The surface that this nanobody covered on Vibrio TonB, an energy transducer, ran along a strand near the C-terminus and onto a proline- and glycine-rich stretch near the N-terminus. Every structure described here, and every gain, loss or neutral effect, was a computational estimate rather than a measurement.

Target sequence: SQGGGAQLAGSGGPTPLATFQPQMPRKAAKAGIEKGVVLLEFTVNARGAVGDIKVLKEQPRRLGLGRAARKTVSKWIFKPKLVDGKPVSSRLSQEIEFSTN

Starting nanobody: QVQLQESGGGLVQAGGSLRLSCAASGRTFSINGIGWFRQAPGKEREFVTAINRPGNLRNYADSVKGRFTISRDNAKNTAYLQMNSLKPEDTAVYYCAGSHRPASGDASTYDYWGQGTQVTVSS

The predicted pose of the binder on its target:
């Protein structure tokens, strides 16, 4: 229980391989928004690609944050979750914070 | 050579809140991803939440999303786990973990682990 847990392989969700931060949308920046938050849920398939993206929360709304977050996450790549050494699809919740600074 | 130390655990009534801290010392500039994991007696360690170095990408296990919030203060080399609306099912030893790699829900990708702090939620 102390140190690294080596109980079984694949003890968590998917591992990010290529992820990057979103840019604040122009519409939000023009509206004077300094900070925004989007909560997403999406599938990482057995090949590590992202699909089936749902925007669960978006604050503020209707300023392009959800769209920007979806576009960003759709390009991310993961090492997929492993079950008994085999890659499987899984769901991941991701909160993304946008900031002008 | 990074050392991690959790604090803030304790006994709390169901519905209550606790804030855990994970203080890092040593070569902390090499820490990118920080994660929290937990292990209840007789159960496998499970992922709770993780945060990237800038702090703007945060993952949560389904069992805690909406109730737990992860943050970090890089100037203080400290990560935090705010736990609200606690349930007896949240009772576990909570471990902070740090990685040279991006934040992940896979415990095997973490290079450094704290000793753990006990959280007990009574009904």
């Amino acid at each position: 229980s102390q140190g690294g847990g080596a109980q079984l392989a694949g003890s968590g969700g998917p591992t990010p391989l290529a992820t990057f931060q979103p840019q604040m949308p122009r519409k939000a920046a023009k509206a004077g928004i300094e900070k925004g938050v989007v909560l997403l849920e999406f599938t990482v398939n057995a090949r590590g690609a992202v699909g089936d993206i749902k925007v669960l929360k978006e604050q503020p709304r209707r300023l392009g944050l959800g769209r920007a977050a979806r576009k960003t996450v759709s390009k991310w790549i993961f090492k997929p979750k492993l079950v008994d050494g085999k890659p499987v699809s899984s769901r991941l919740s991701q909160e993304i914070e946008f900031s002008t600074n | 050579q990074v050392q991690l130390q959790e604090s803030g655990g304790g006994l709390v009534q169901a519905g209550g809140s606790l804030r855990l801290s994970c203080a890092a010392s040593g070569r902390t500039f090499s820490i990118n991803g920080i994660g929290w994991f937990r292990q209840a007696p007789g159960k496998e360690r499970e992922f709770v939440t993780a945060i990237n170095r800038p702090g703007n990408l945060r993952n949560y296990a389904d069992s805690v999303k909406g109730r737990f919030t992860i943050s970090r203060d890089n100037a203080k080399n400290t990560a935090y786990l705010q736990m609200n609306s606690l349930k007896p099912e949240d009772t576990a030893v909570y471990y902070c973990a740090g990685s040279h790699r991006p934040a992940s829900g896979d415990a095997s990708t973490y290079d450094y682990w704290g000793q753990g702090t006990q959280v007990t939620v009574s009904s």

Numbering is sequential along each chain, not by an antibody scheme, and all mutations were in the binder. At the start, CDR2 lay against target Q94 to E97, framework K65 formed a salt bridge with target E41, and P102 of CDR3 rested on target P16.

The first design was P54H+N56H+R58N, all in CDR2. P54 and N56 had touched target Q21, and N56 and R58 had paired backbones with target E97 and E95, with R58 also salt-bridging both glutamates. For this binder, the combination was predicted to hinder binding. No reliable pose emerged. Losing the salt bridges was a plausible cause, but the three mutations could not be separated.

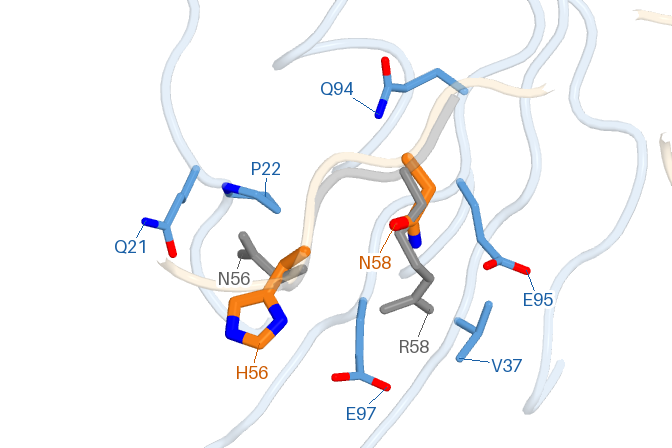
N56H and R58N are overlaid on the earlier pose near target Q21, E95 and E97, with old side chains gray, new ones orange and target residues blue. Dashes in these pictures mark polar contacts in a single prediction; a bond that most other predictions lack is treated as absent in the text.

L57W enlarged a CDR2 leucine that had nestled against target W76 and I96. The substitution reduced predicted affinity for the target. The model could not place the binder with confidence, perhaps because an indole was too bulky for this hydrophobic patch.

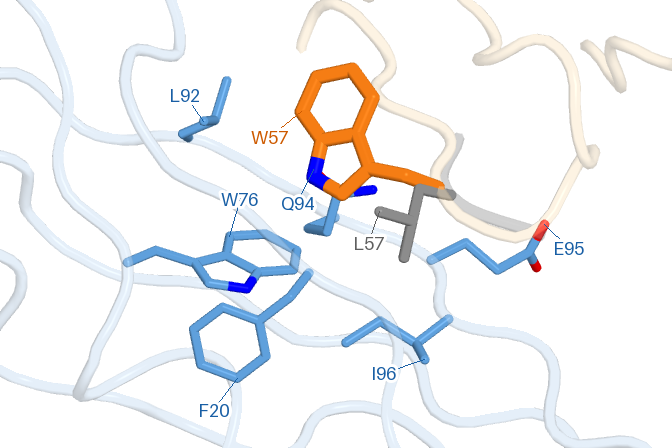
L57W is overlaid on the earlier pose beside target F20, W76 and I96.

N59T changed a CDR2 asparagine that had hydrogen-bonded to target Q94. With the starting design as the baseline, it raised predicted affinity greatly and became the running best. Threonine kept that bond and added contact with target L92. The pose also shifted: binder G105 formed a backbone hydrogen bond with target P14 and R45 reached target A6, while Y60 and P102 lost their packing. The gain may have reflected this repositioning as much as the new methyl group.

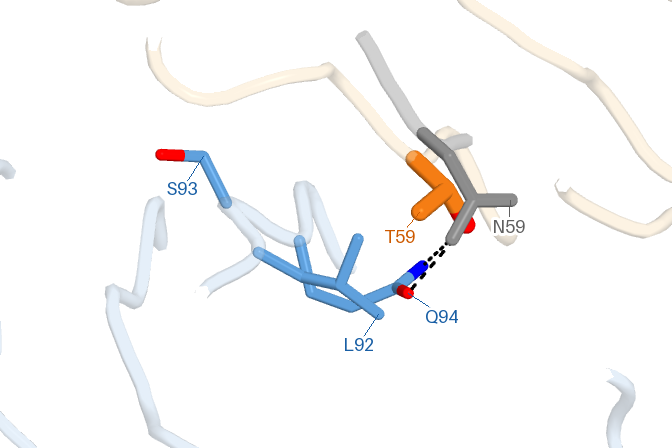
N59T is shown with target L92, S93 and Q94.

F29S+N56K+G105Q touched all three CDRs. F29 had no consistent target contact, N56 had lain against target Q21 and E97, hydrogen-bonding to both, and G105 had bonded to the backbone of target P14. For this binder, the set was predicted to help binding, and it was carried forward. K56 kept the packing and the backbone bond to E97, trading the Q21 hydrogen bond for one to target S99. Q105 settled against target G13, and S29 remained uninvolved. Binder Y60 regained target E95, while T59 left target L92. Lysine plausibly suited this polar, acidic stretch, though no mutation could be credited alone.

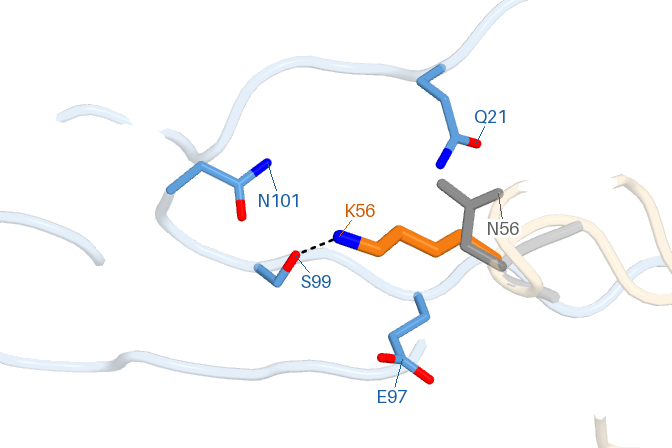
N56K is shown with target Q21, E97 and S99.

R58H replaced the arginine that had paired with the target strand and salt-bridged target E95 and E97. The substitution sharply reduced predicted affinity. No convincing pose remained. Histidine is shorter and mostly uncharged, so it probably could not engage the two carboxylates.

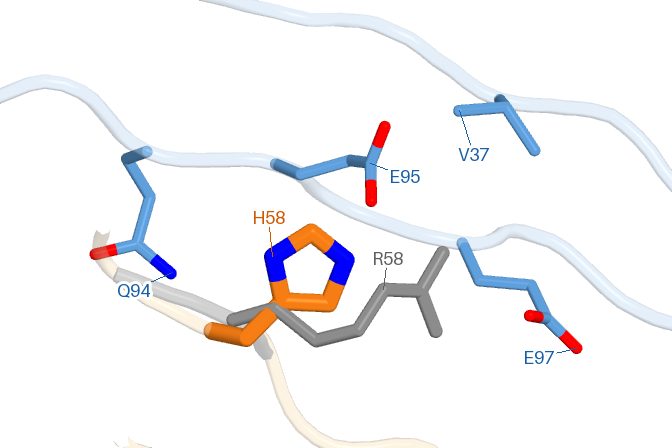
R58H is overlaid on the earlier pose near target Q94, E95 and E97.

K56I exchanged the lysine that had lain along target Q21 and E97 and bonded to S99. With the running best as the baseline, it lowered computed affinity greatly. Isoleucine preserved the packing and the backbone bond, but the S99 bond disappeared, as did binder Y60's contact with target E95. Packing alone appeared insufficient here without a polar, positively charged tip.

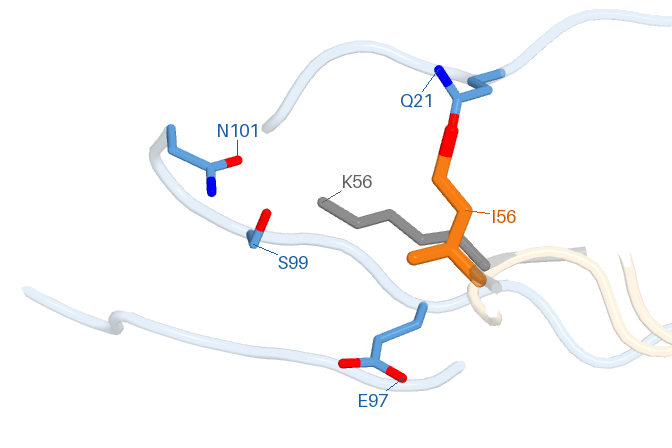
K56I is shown with target Q21, E97 and S99.

S104I altered a CDR3 serine that had only grazed target P14, T15 and P16. For this binder, it was expected to hinder binding. Isoleucine merely brushed target L17, and the pose moved. Binder F47 and T59 gained packing, but Y60 lost target E95, D106 lost its hydrogen bond to target T15, and E44 came near the like-charged target D84. The larger side chain seemed to displace the binder without finding a pocket.

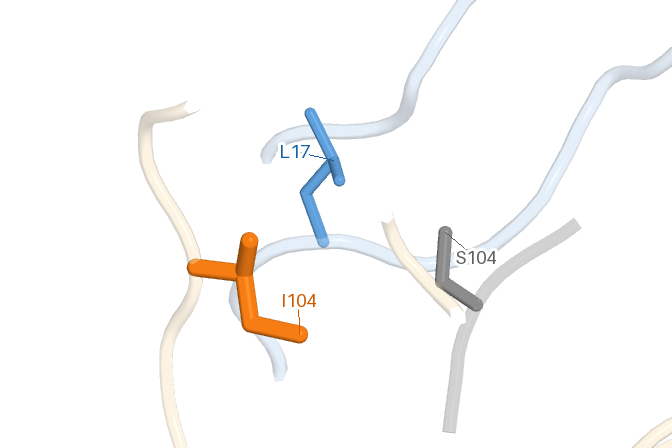
S104I is shown near target L17, with the old binder overlaid on the new pose.

N52D put a charge on a CDR2 residue that had lightly touched target Q21. The substitution was about neutral with respect to predicted affinity and was not kept. Aspartate formed a hydrogen bond with Q21, whose benefit may have been offset by the cost of desolvating a carboxylate.

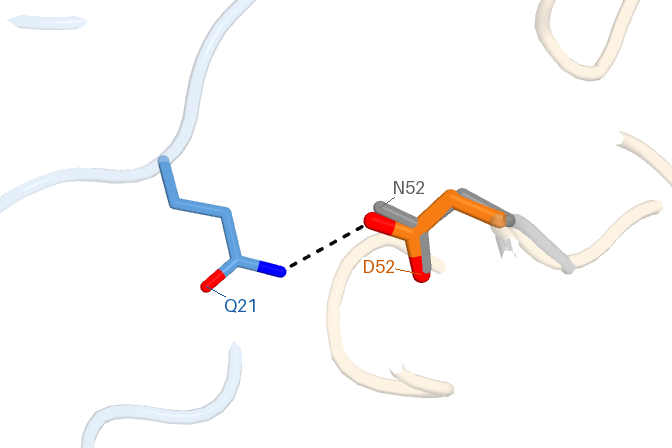
N52D is shown with target Q21.

N52H introduced a ring at the same position beside target Q21. Against the running best, it lowered predicted affinity greatly. The binder had no dependable pose. Since the similarly sized aspartate had been tolerated, the imidazole may have crowded the loop, although the original slight contact hardly explained so large an effect.

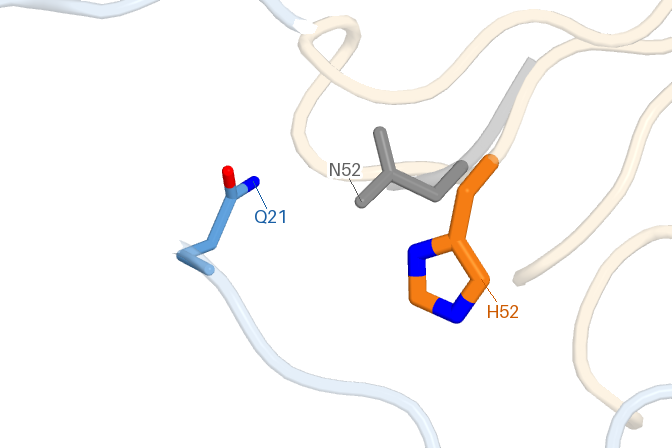
N52H is shown with target Q21.

In L57E+R58L+Q105N, the outgoing leucine had contacted target Q21, W76 and I96, the arginine target E95 and E97, and the glutamine target G13. For this binder, the trio was predicted to hinder binding severely. The complex could not be modelled reliably. Placing an acid on a hydrophobic patch and removing the salt bridges were both likely liabilities.

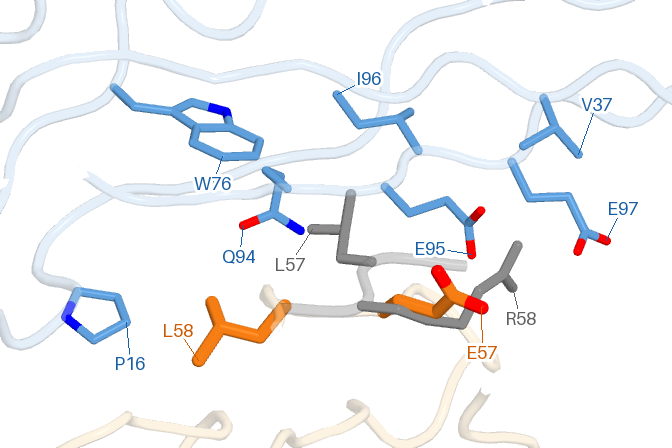
R58L and L57E are overlaid on the earlier pose near target W76, E95, I96 and E97.

L57F offered an aromatic ring in place of the leucine lying against target Q21, W76 and I96. The substitution reduced modelled affinity. Phenylalanine kept all three neighbours and reached target F20, while binder S104 and D106 came to rest on target T15 and D106 lost its hydrogen bond there. Extra contact was no advantage; as with tryptophan, the ring probably fitted less well than leucine.

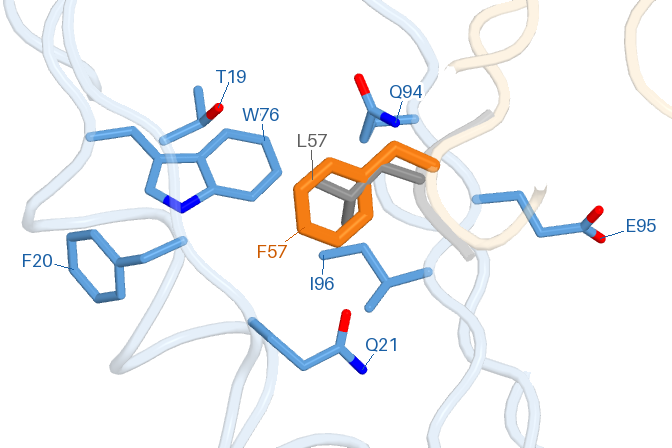
L57F is shown with target F20, Q21, W76 and I96.

R58L, on its own, removed the arginine paired with target E95 and E97. With the running best as the baseline, it lowered predicted affinity steeply. No trustworthy pose was found. Leucine could in principle make the same backbone bonds, so this result, like that for histidine, pointed to the charged side chain.

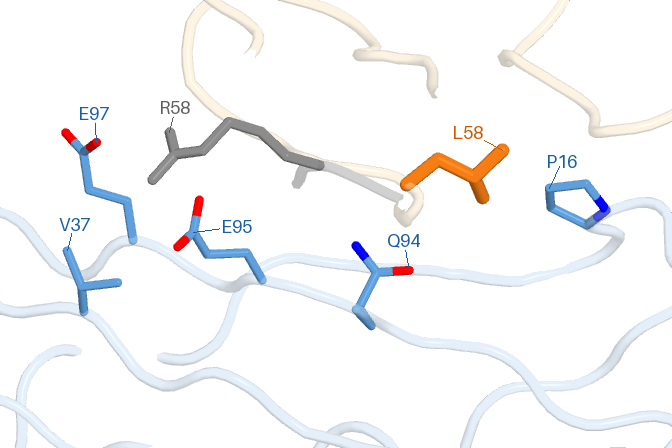
R58L is overlaid on the earlier pose near target Q94, E95 and E97.

L57V shortened the side chain that had spanned target Q21, W76 and I96. For this binder, it was computed to hinder binding greatly. Valine retained only W76. Binder R58 also lost its backbone hydrogen bond to target Q94, and D106 its bond to target T15. An underfilled patch apparently loosened the neighbouring contacts too.

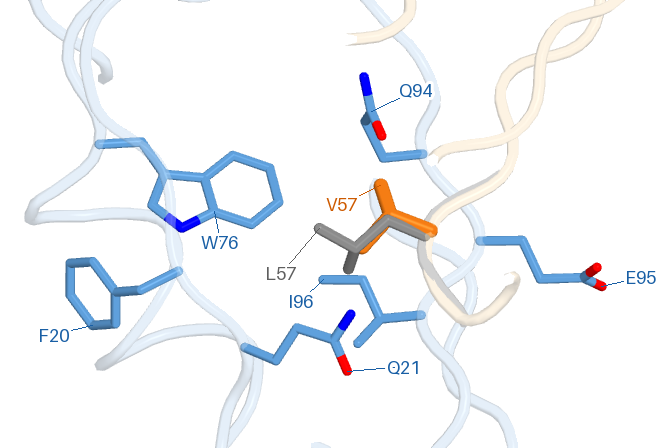
L57V is shown with target Q21, W76 and I96.

L57D brought a carboxylate to the same site against target Q21, W76 and I96. The substitution greatly reduced expected affinity. The binder's placement became uncertain, presumably because a short, charged side chain could neither fill the patch nor stay hydrated within it.

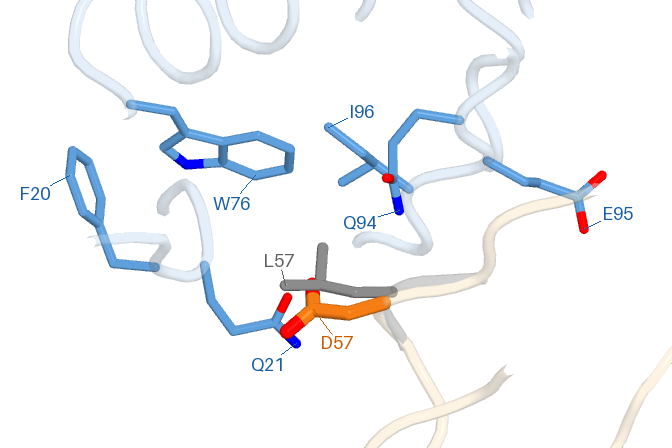
L57D is overlaid on the earlier pose beside target F20, W76 and I96.

In K56T+A103F+Q105T, K56 had engaged target Q21, E97 and S99, A103 had skimmed target P16, and Q105 had touched target G13. Relative to the running best, the set lowered predicted affinity greatly. T56 held on to E97 and hydrogen-bonded to Q21 but lost S99. F103 leaned on P16, and T105 bonded to the backbone of target P14. The loss of lysine echoed K56I and may have outweighed these additions, though it was not isolated here.

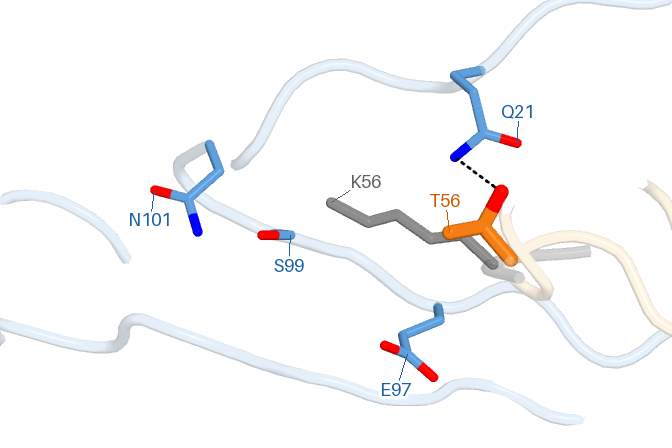
K56T is shown with target Q21, E97 and S99.

P54Q changed a CDR2 proline that by then had no persistent target contact. For this binder, it was predicted to be roughly binding-neutral, and the proline stayed. Glutamine only just reached target Q21, consistent with a position at the rim of the interface.

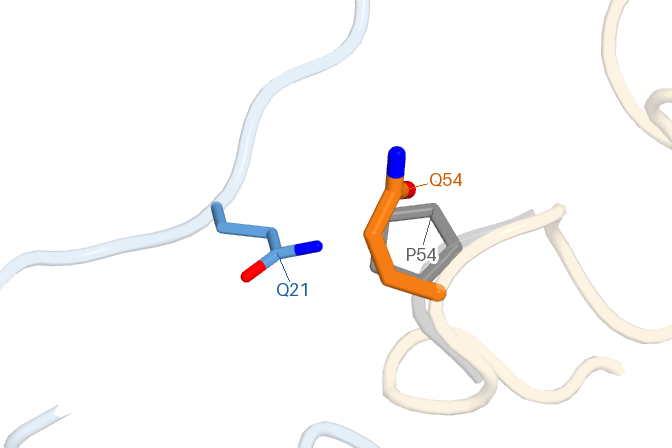
P54Q is shown with target Q21.

L57N+R58Y+D106R replaced the leucine on target W76 and I96, the arginine on target E95 and E97, and a CDR3 aspartate that had touched target G12 and G13 and hydrogen-bonded to T15. Together the substitutions greatly reduced predicted affinity. No credible pose resulted. Earlier single mutations suggested that the changes at 57 and 58 could account for this, leaving the effect of D106R unknown.

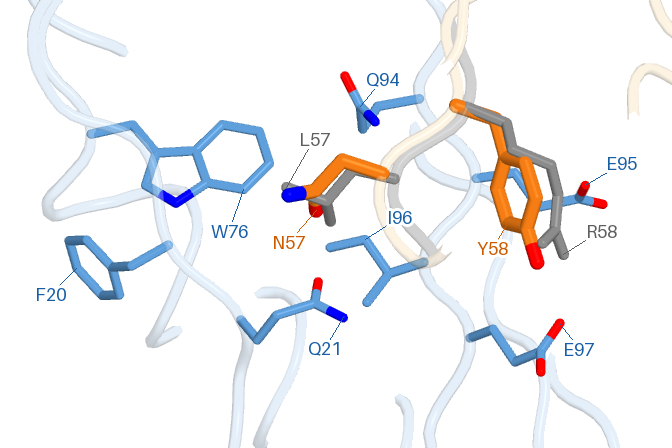
R58Y and L57N are overlaid on the earlier pose near target W76, E95, I96 and E97.

T59N restored the original asparagine where threonine had been hydrogen-bonding to target Q94. With the running best as the baseline, it raised predicted affinity and was carried forward. N59 bonded to both Q94 and the backbone of target S93, and binder P102 returned to target P16, although Y60 lost a backbone bond to S93 and D106 its bond to target T15. Threonine's earlier advantage had come with contact to target L92, which had since disappeared, so the preference probably depended on the pose and the other mutations.

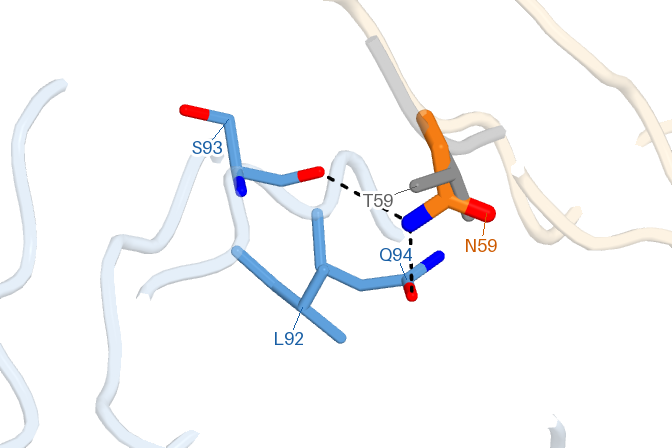
T59N is shown with target L92, S93 and Q94.

K56T+H100Y+Q105G changed the lysine at target Q21, E97 and S99, a CDR3 histidine with no regular target contact, and the glutamine now resting on target P14. For this binder, the combination was predicted to hinder binding greatly. The model gave no secure pose. Losing K56 was again a suspect, but either CDR3 mutation might have contributed.

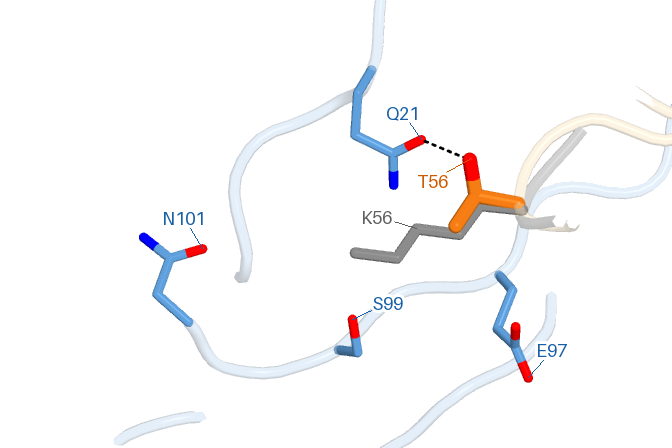
K56T is shown with target Q21, E97 and S99.

The best design overall was the one produced by T59N, which differed from the start only by F29S+N56K+G105Q. Its predicted binding was far better than the starting nanobody's, and its interface was modelled with confidence.

Final nanobody: QVQLQESGGGLVQAGGSLRLSCAASGRTSSINGIGWFRQAPGKEREFVTAINRPGKLRNYADSVKGRFTISRDNAKNTAYLQMNSLKPEDTAVYYCAGSHRPASQDASTYDYWGQGTQVTVSS

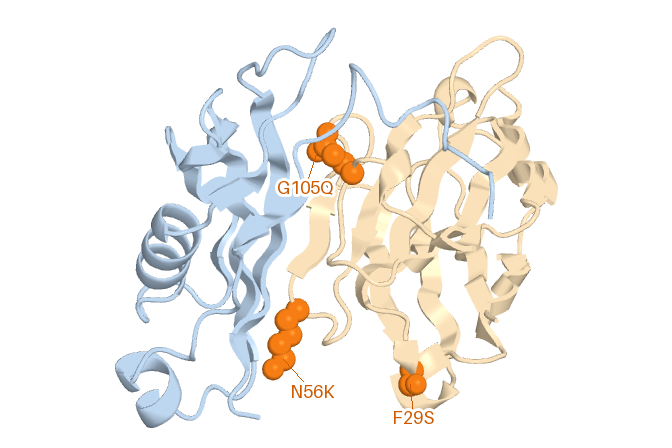
The whole final complex is shown with the target pale blue, the binder pale orange and the side chains that differ from the start as orange spheres.

The predictions favored a binder whose CDR2 paired with the target strand from S93 to E97, with a distinct side chain at each step. They preferred lysine at binder position 56, reaching target S99; leucine at 57, fitting against target W76 and I96; and arginine at 58, bridging target E95 and E97. Position 59 suited a small polar residue bonded to target Q94, with asparagine preferred in the final context. Around this core, binder K65 paired with target E41, and P102, Q105 and D106 lay along target G12 to P16, although their individual contributions were not isolated. The predictions disfavored isoleucine at 56, smaller, aromatic or acidic residues at 57, loss of the charge at 58, and added bulk at 52 or 104.